Shaping a nanobody against a coiled-coil-helix-coiled-coil-helix domain protein

The target is coiled-coil-helix-coiled-coil-helix domain-containing protein 7 from Apocrita, the group that includes wasps, bees and ants; the sequence used here may be one domain of it. The site is a mostly helical surface that mixes nonpolar, polar and charged side chains, and the binder is a nanobody (VHH). All structures and binding outcomes here are predicted, and none has been measured.

Target sequence: MAKNRSEIEAAKQQLILDNPCHEESEGSRRCLEKNNYNYDACTLYFDNFKACKKFWNEVKWSRKRQGITPPLPLPDDRKKIKAEYMEKMRR

Starting nanobody: QLQLVESGGGLVQAGGSLRLSCTASGSTYRAGWFRQGPGKEREFVAVINSDGGTTYYVDSVKGRFTISRDNAKNTLYLQMNSLKSEDTAVYYCAAVRSKRNPTLYWGKGTRVTVSS

In silico complex, binder last:
């Protein structure tokens, strides 16, 4: 069911606020702005954002399988949980 | 997990040259150099693909800087010629581990000071 424009914008803001890769996304955006949107100048930032998204999707999926709530860790817990899962997800 | 160690920075007069090296603790995919001048944000300098065939440079260093790599030694280089005072910065090596798992790693930086 499609939502109205106001509800779509609120949902977009919520997704942004729940984004554990916000800093990596901003890094990519700033790189593009500083380099006149030249993709080649920013490929390492794009790689990093992709790696961040992959990592947190794996964390979320792992926590869902274990029945842990919330599956996406709250911002205050992310540093600790990242350290724990980095040990588990080497590679 | 991947360690990157830069070397080769120092004090040099304008017009001079330096060669920076970055040794990785293992193989890398795409790698590059960034720099952060006093009071500025970190900025892109150059990038090189894993096979060494494709490079790209920020306009301000084209013709003066050359990025290269020696995959047998897991080492990335930046040859900096015709240095200018505006090249003064801490230079950081950056690399992603693999195409499949492109986590970005950074070195701790090496300082380059170009005196006029």
């Amino acid at each position: 069911m499609a939502k109205n424009r106001s509800e779509i914008e609120a949902a977009k803001q919520q997704l942004i606020l729940d984004n554990p890769c916000h800093e990596e996304s901003e890094g990519s955006r700033r790189c593009l702005e500083k380099n006149n949107y030249n993709y080649d100048a920013c490929t390492l930032y794009f790689d990093n954002f992709k790696a961040c998204k992959k990592f947190w999707n794996e964390v979320k999926w792992s926590r869902k399988r274990q029945g842990i709530t919330p599956p996406l860790p709250l911002p205050d817990d992310r540093k600790k949980i990242k350290a724990e899962y980095m040990e588990k997800m080497r590679r | 997990q991947l360690q990157l160690v830069e070397s080769g920075g120092g004090l040099v007069q304008a017009g001079g040259s330096l060669r920076l090296s970055c040794t990785a603790s293992g193989s890398t995919y795409r790698a590059g150099w960034f720099r952060q001048g006093p009071g500025k944000e970190r900025e892109f300098v150059a990038v090189i693909n894993s096979d060494g065939g494709t490079t790209y440079y920020v306009d301000s260093v084209k013709g003066r800087f050359t990025i290269s790599r020696d995959n047998a030694k897991n080492t990335l280089y930046l040859q900096m010629n015709s240095l200018k005072s505006e090249d003064t910065a801490v230079y950081y090596c950056a690399a992603v581990r693999s195409k499949r798992n492109p986590t970005l790693y950074w070195g701790k930086g090496t300082r380059v000071t170009v005196s006029s």

Numbering runs sequentially along each chain and follows no antibody scheme. In the starting model, binder R30, F34, V47 and L104 gather around target L44, while binder R30, V96 and P102 meet target D47. Binder F44 and Y56 lie against target A41, and binder E41 forms salt bridges with target R30 and K34. Each candidate is made from the best design so far, called the parent, and compared with it.

1. What happens when R30K, in the binder's CDR1 loop, is combined with V96E in CDR3? The candidate ranks worse. In the parent, R30 lies against target T43 and L44 and forms a salt bridge with target D47, which V96 also touches. The candidate cannot be placed reliably on the target. Lysine keeps the charge but lacks arginine's flat guanidinium group, and glutamate may repel D47, so either change could be responsible.

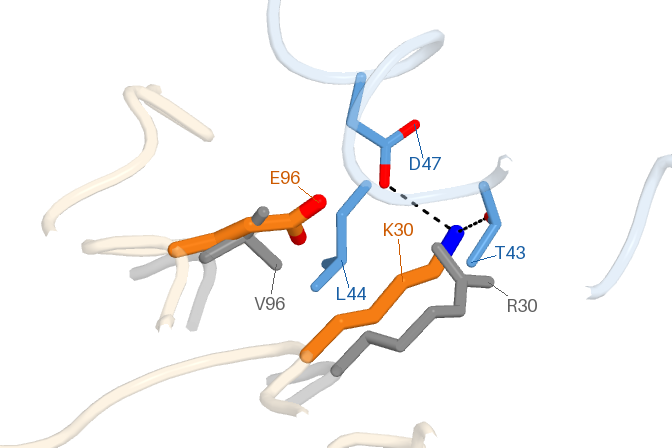
R30K and V96E are shown with old side chains in gray, new ones in orange, and target T43, L44 and D47 in blue. In every panel, a dashed line is a polar contact in that particular model; the discussion ignores those that don't recur across predictions.

2. How does R30L fare? It is a predicted loss, with no dependable bound arrangement. Leucine could in principle pack against target L44, but it cannot replace the salt bridge to target D47. Nonpolar bulk alone seems insufficient here.

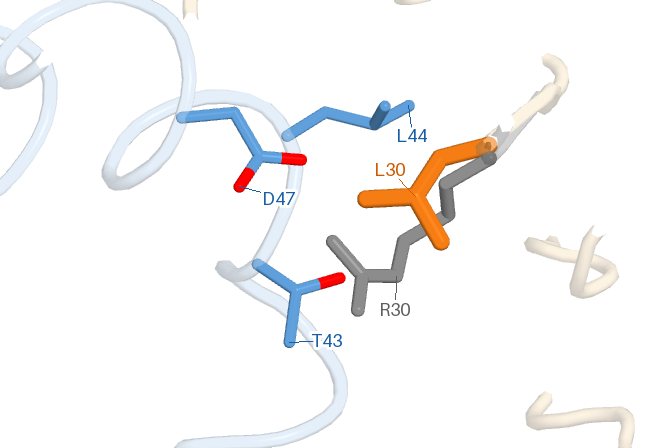
The R30L variant is laid onto the parent's pose beside target T43, L44 and D47.

3. What does L104A, late in CDR3, do? The calculation disfavors it. The parent's leucine rests on target L44 and N48, whereas the alanine candidate has an uncertain position. A methyl group probably falls short of the surface that leucine covers.

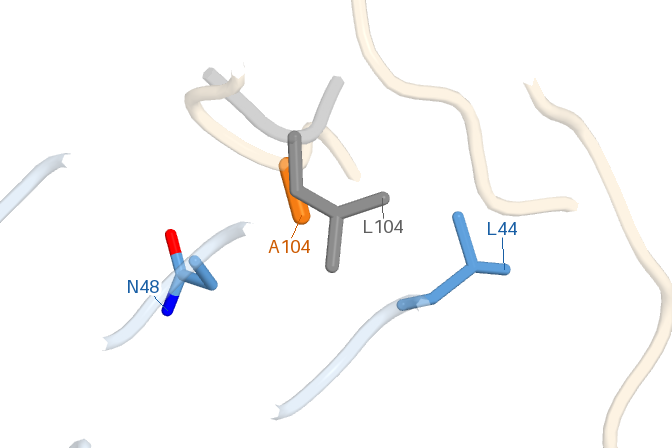
L104A is shown with target L44 and N48.

4. How do V96Y and L104V perform together? They make a poorer predicted binder. The parent sets V96 against target D47 and L104 against target L44 and N48, but the candidate's contacts cannot be trusted. Tyrosine may crowd one spot while valine leaves a gap at the other, and this pair does not separate those effects.

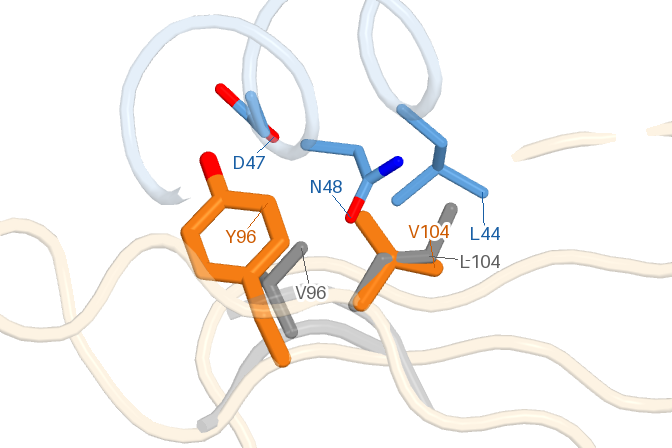
The variant with V96Y and L104V is overlaid on the parent's pose near target L44, D47 and N48.

5. What follows from A94E, at the base of CDR3? The result is a predicted loss. Binder A94 only grazes target L44, and with glutamate no convincing complex emerges. A longer, charged side chain may be hard to accommodate so close to a nonpolar contact.

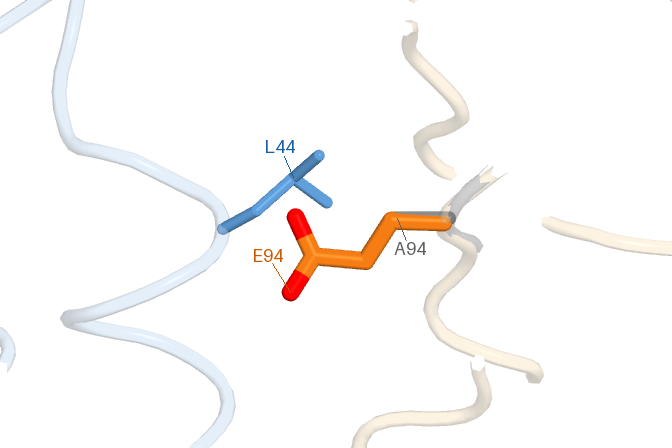
The A94E variant is placed on the parent's pose next to target L44.

6. Where does the pair P102T and L104Y rank? It ranks worse than the parent. Binder P102 had touched target D47, and L104 had covered target L44 and N48; the new placement is unresolved. Threonine could loosen a loop that proline restrains, and tyrosine could be too large for leucine's space.

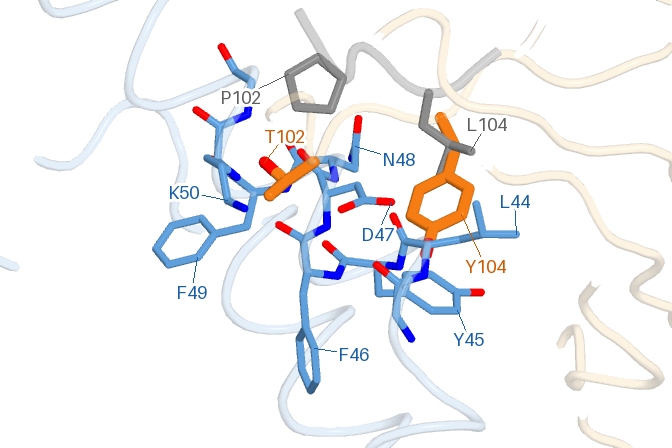
The variant with P102T and L104Y is laid onto the parent's pose along target T43 through A51.

7. What comes of joining Y56R, at the end of CDR2, with P102N? This candidate is disfavored by the calculation. The parent's Y56 hydrogen-bonds to target N38 and lies against N38, D40 and A41, while its P102 meets target D47. Arginine might seem a natural partner for target D40, but there is no reliable model to show such a pairing, and the loss cannot be assigned to either change.

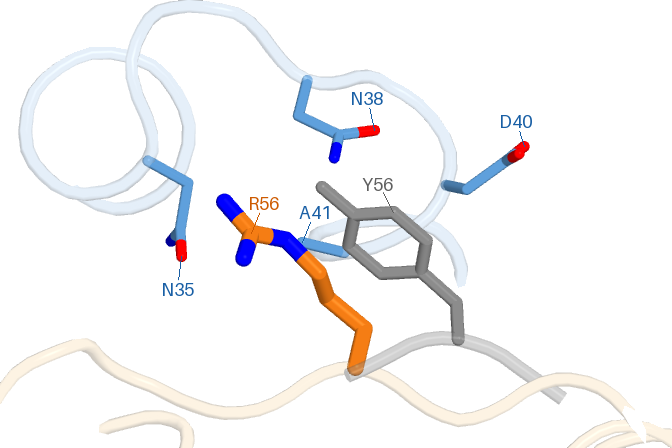
Y56R is shown with target N35, N38, D40 and A41.

8. What if Y56R comes with L104N? The candidate is a poorer predicted binder and has no well-defined position on the target. It gives up both the tyrosine at target N38 and the leucine at target L44. Polar asparagine is plausibly a poor partner for L44, although Y56R may share the blame.

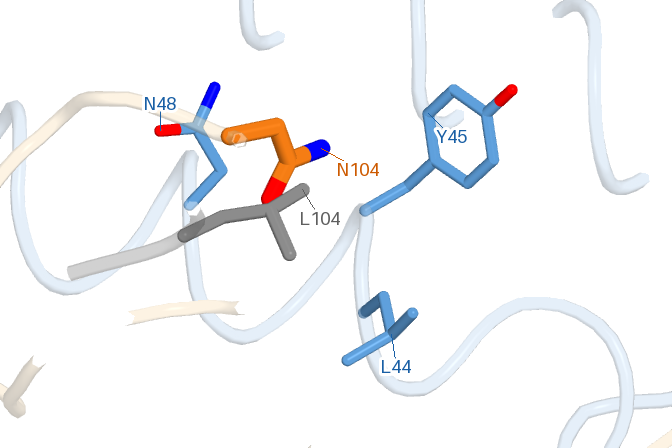
L104N is shown with target L44, Y45 and N48.

9. How does L104P compare with the parent? It ranks worse. No credible contacts take the place of leucine's packing against target L44 and N48. Proline has less reach and also restricts the backbone, so it may disturb the loop's shape as well as its surface.

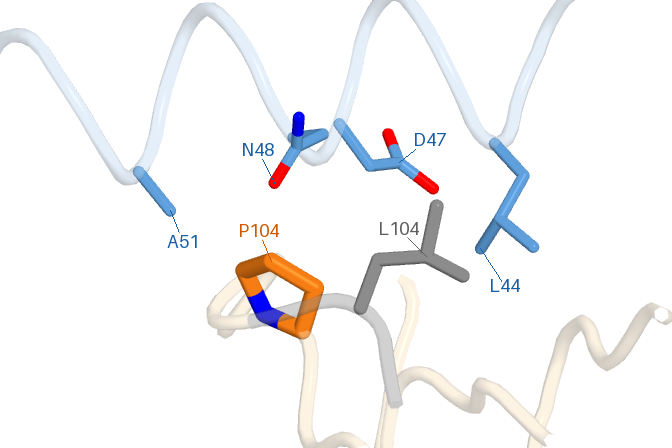
L104P appears beside target L44, D47, N48 and A51.

10. What is the effect of L104D? It gives a predicted loss and leaves the binding geometry in doubt. Aspartate branches much as leucine does, but it is shorter and charged. Putting it against target L44 and N48 would probably strip away its water without supplying an opposite charge.

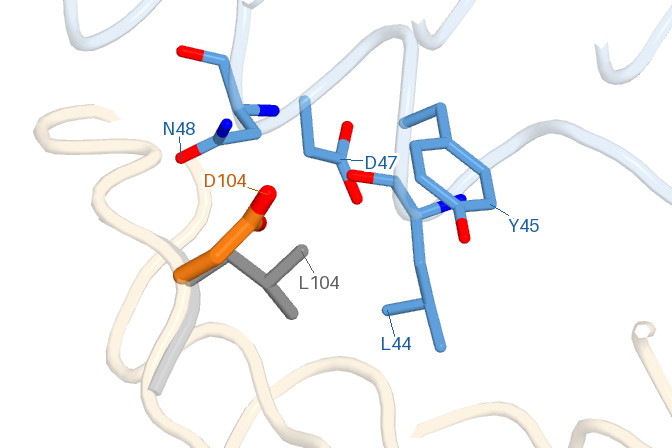
The L104D variant is overlaid on the parent's pose with target L44, Y45, D47 and N48.

11. How does V96Y do by itself? The calculation disfavors it. Valine fits against target D47 in the parent, while the tyrosine candidate cannot be positioned with confidence. This change is therefore enough for a loss even with binder L104 intact, perhaps because the ring needs more room than is available.

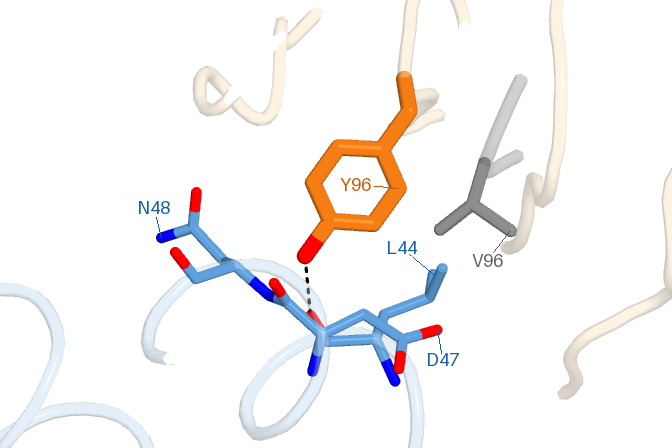
V96Y is shown with target L44, D47 and N48.

12. What does R30W bring? It yields a poorer predicted binder, with no trustworthy placement. Tryptophan offers a broad surface for target T43 and L44 but no charge for target D47. Taken with R30L, this suggests that arginine's combination of reach and charge matters.

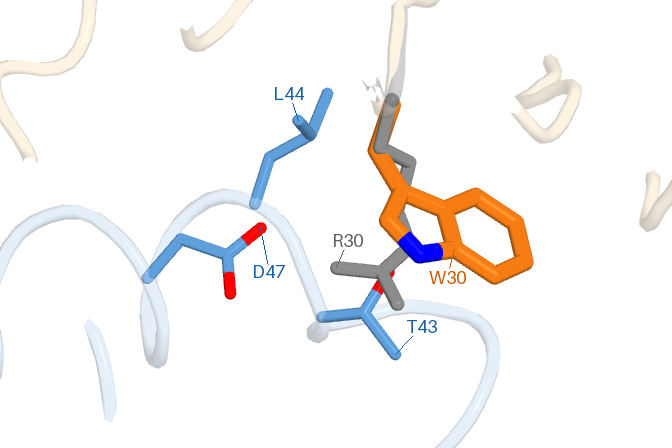
The R30W variant is laid onto the parent's pose near target T43, L44 and D47.

13. How does Y56H fare? It is a predicted gain, and this candidate becomes the parent. Tyrosine had a hydrogen bond to target N38 and packing against N38, D40 and A41, whereas histidine keeps only the D40 contact. A smaller polar ring may sit more comfortably by that acid, but the contacts alone do not explain the gain.

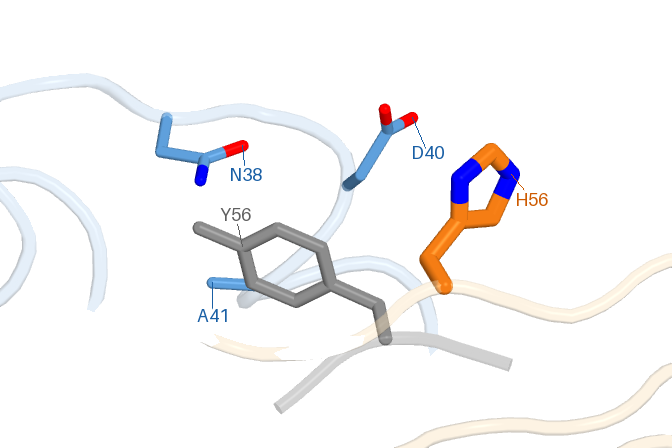
Y56H is shown with target N38, D40 and A41.

14. With H56 in place, what does P102G do? The ranking is essentially unchanged, so the parent keeps its proline. P102 presses against target D47 and A51, while glycine only brushes D47, N48 and A51. In this parent, the proline's packing apparently contributes little, or glycine's flexibility makes up for it.

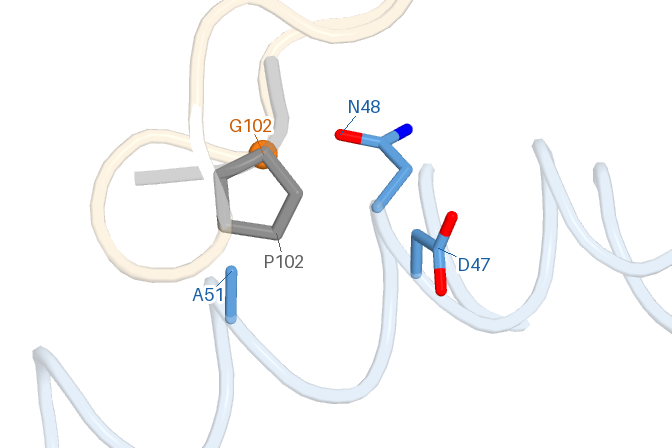
P102G is shown near target D47, N48 and A51, with the parent laid onto the new pose.

15. What happens with L104Y alone? The candidate ranks far worse. In this parent, L104 nestles against target L44, Y45 and N48, with a backbone hydrogen bond to N48. Tyrosine leaves no reliable complex. Since smaller replacements also lost, the position seems to call for leucine's particular size and shape.

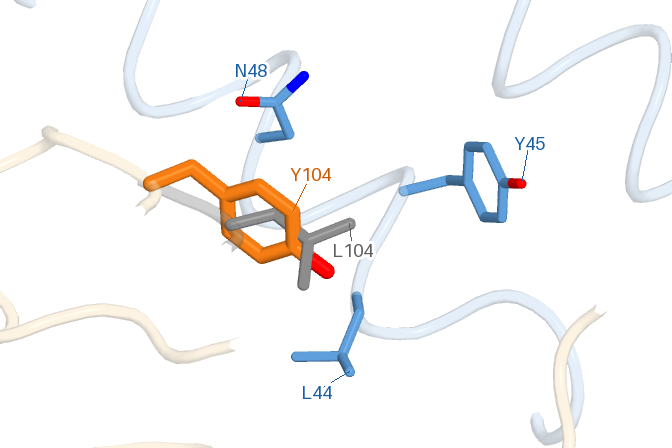
L104Y appears with target L44, Y45 and N48.

16. How do R30N and V96Y perform together? They produce a large predicted loss, and the bound arrangement becomes uncertain. Asparagine lacks the charge for R30's salt bridge to target D47, and probably the length to cover target T43 and L44. Binder V96 only skims target L44 and D47 in this parent, yet tyrosine there was disfavored earlier, so both changes may contribute.

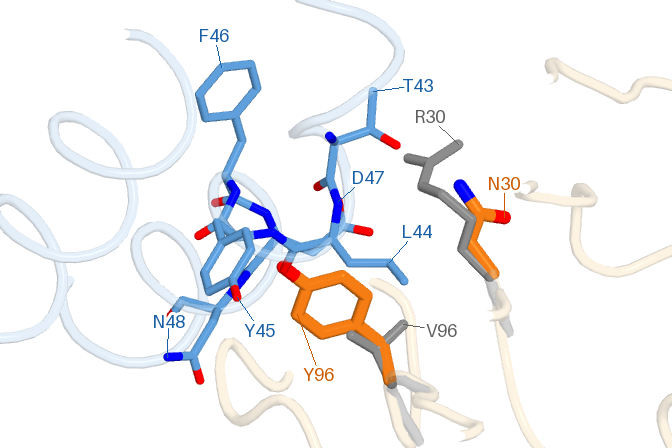
The variant with R30N and V96Y is placed on the parent's pose along target T43 through N48.

17. What comes of V47N, just before CDR2, together with T103L in CDR3? The pair is favored by the calculation, and both changes pass into the new parent. Binder position 47 trades packing against target L44 for a hydrogen bond to the backbone of target D40. Binder T103 had only glanced off target N48 and A51, whereas L103 lies against target K82 and M86, where methionine and the lysine stem offer suitable nonpolar surface. Elsewhere, binder P102 gains contact with target F55 and M86, binder R42 gains a backbone hydrogen bond to target K34, and binder W106 leaves target Y45. The interface seems to shift toward the target's last helix, though neither change can be credited alone.

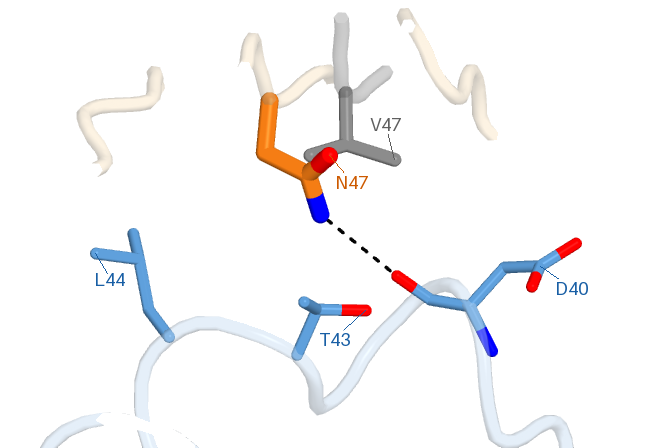
V47N is shown with target D40, T43 and L44.

18. Where does P102M rank against this parent? It ranks far worse. Proline now sits among target C52, F55, K82 and M86, but methionine meets target D47 instead. Binder Y29 also loses target D47, and binder R30 loses its packing against target T43 and L44, although binder W106 regains target Y45. The compact proline ring probably fits this largely nonpolar patch and steadies the loop. Glycine was tolerated in an earlier parent, where position 102 had different neighbors.

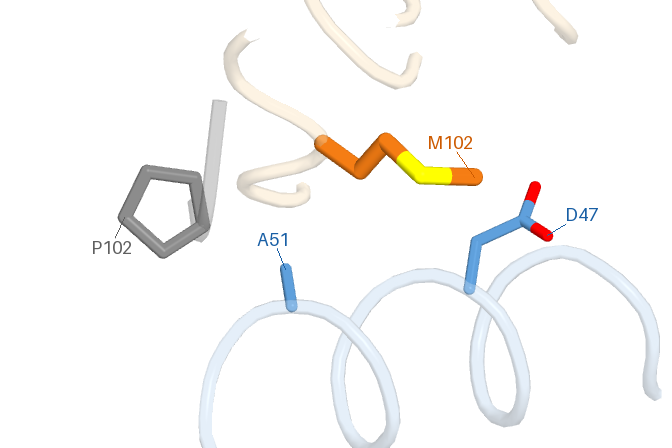
P102M is shown near target D47 and A51, with the parent laid onto the new pose.

19. What is the effect of N101D in CDR3? It makes a far better predicted binder and is carried forward. Asparagine lightly touches target A51 and M86, and aspartate adds only a faint contact with target M89, while binder E41 loses its packing against target K34. These small differences do not explain so large a gain. The negative charge might suit the lysine- and arginine-rich end of the target, or stabilize the binder's own basic loop, but both ideas are conjecture.

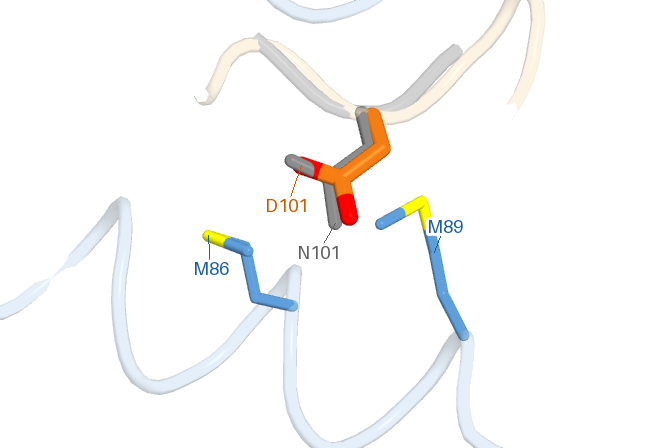
N101D is shown with target M86 and M89.

The best design overall carries V47N, Y56H, N101D and T103L. It ranks far better than the starting nanobody, and its interface is predicted with confidence.

Final nanobody: QLQLVESGGGLVQAGGSLRLSCTASGSTYRAGWFRQGPGKEREFVANINSDGGTTHYVDSVKGRFTISRDNAKNTLYLQMNSLKSEDTAVYYCAAVRSKRDPLLYWGKGTRVTVSS

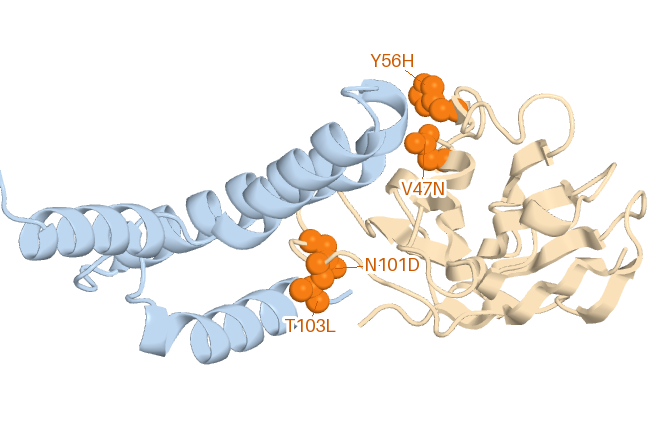
The whole final complex is shown with the target in pale blue, the binder in pale orange, and the side chains changed by V47N, Y56H, N101D and T103L as orange spheres.

The predictions favor a binder that covers target L44 and its neighbors with closely fitting nonpolar side chains. That means leucine at binder 104 against target L44, Y45 and N48, and a compact valine at 96, with a small alanine nearby at 94. Binder F34 and F44 add aromatic packing, though neither was varied. Arginine is preferred at binder 30, where it both lies along target T43 and L44 and pairs with target D47.

Around this center, the predictions favor histidine at binder 56 beside target D40 and aspartate at binder 101. Asparagine at 47 and leucine at 103 are favored as a pair: in the final model the first hydrogen-bonds to target T43 and the D40 backbone, and the second rests on target M86. Proline at binder 102 occupies the patch formed by target C52, F55, K82 and M86. Salt bridges from binder E41 to target K34 and from binder R100 to target E58 flank the interface, but their value is untested.

The calculation argues against replacing binder R30 or L104, putting glutamate at 94 or tyrosine at 96, and exchanging P102 for methionine once it sits against target F55 and M86.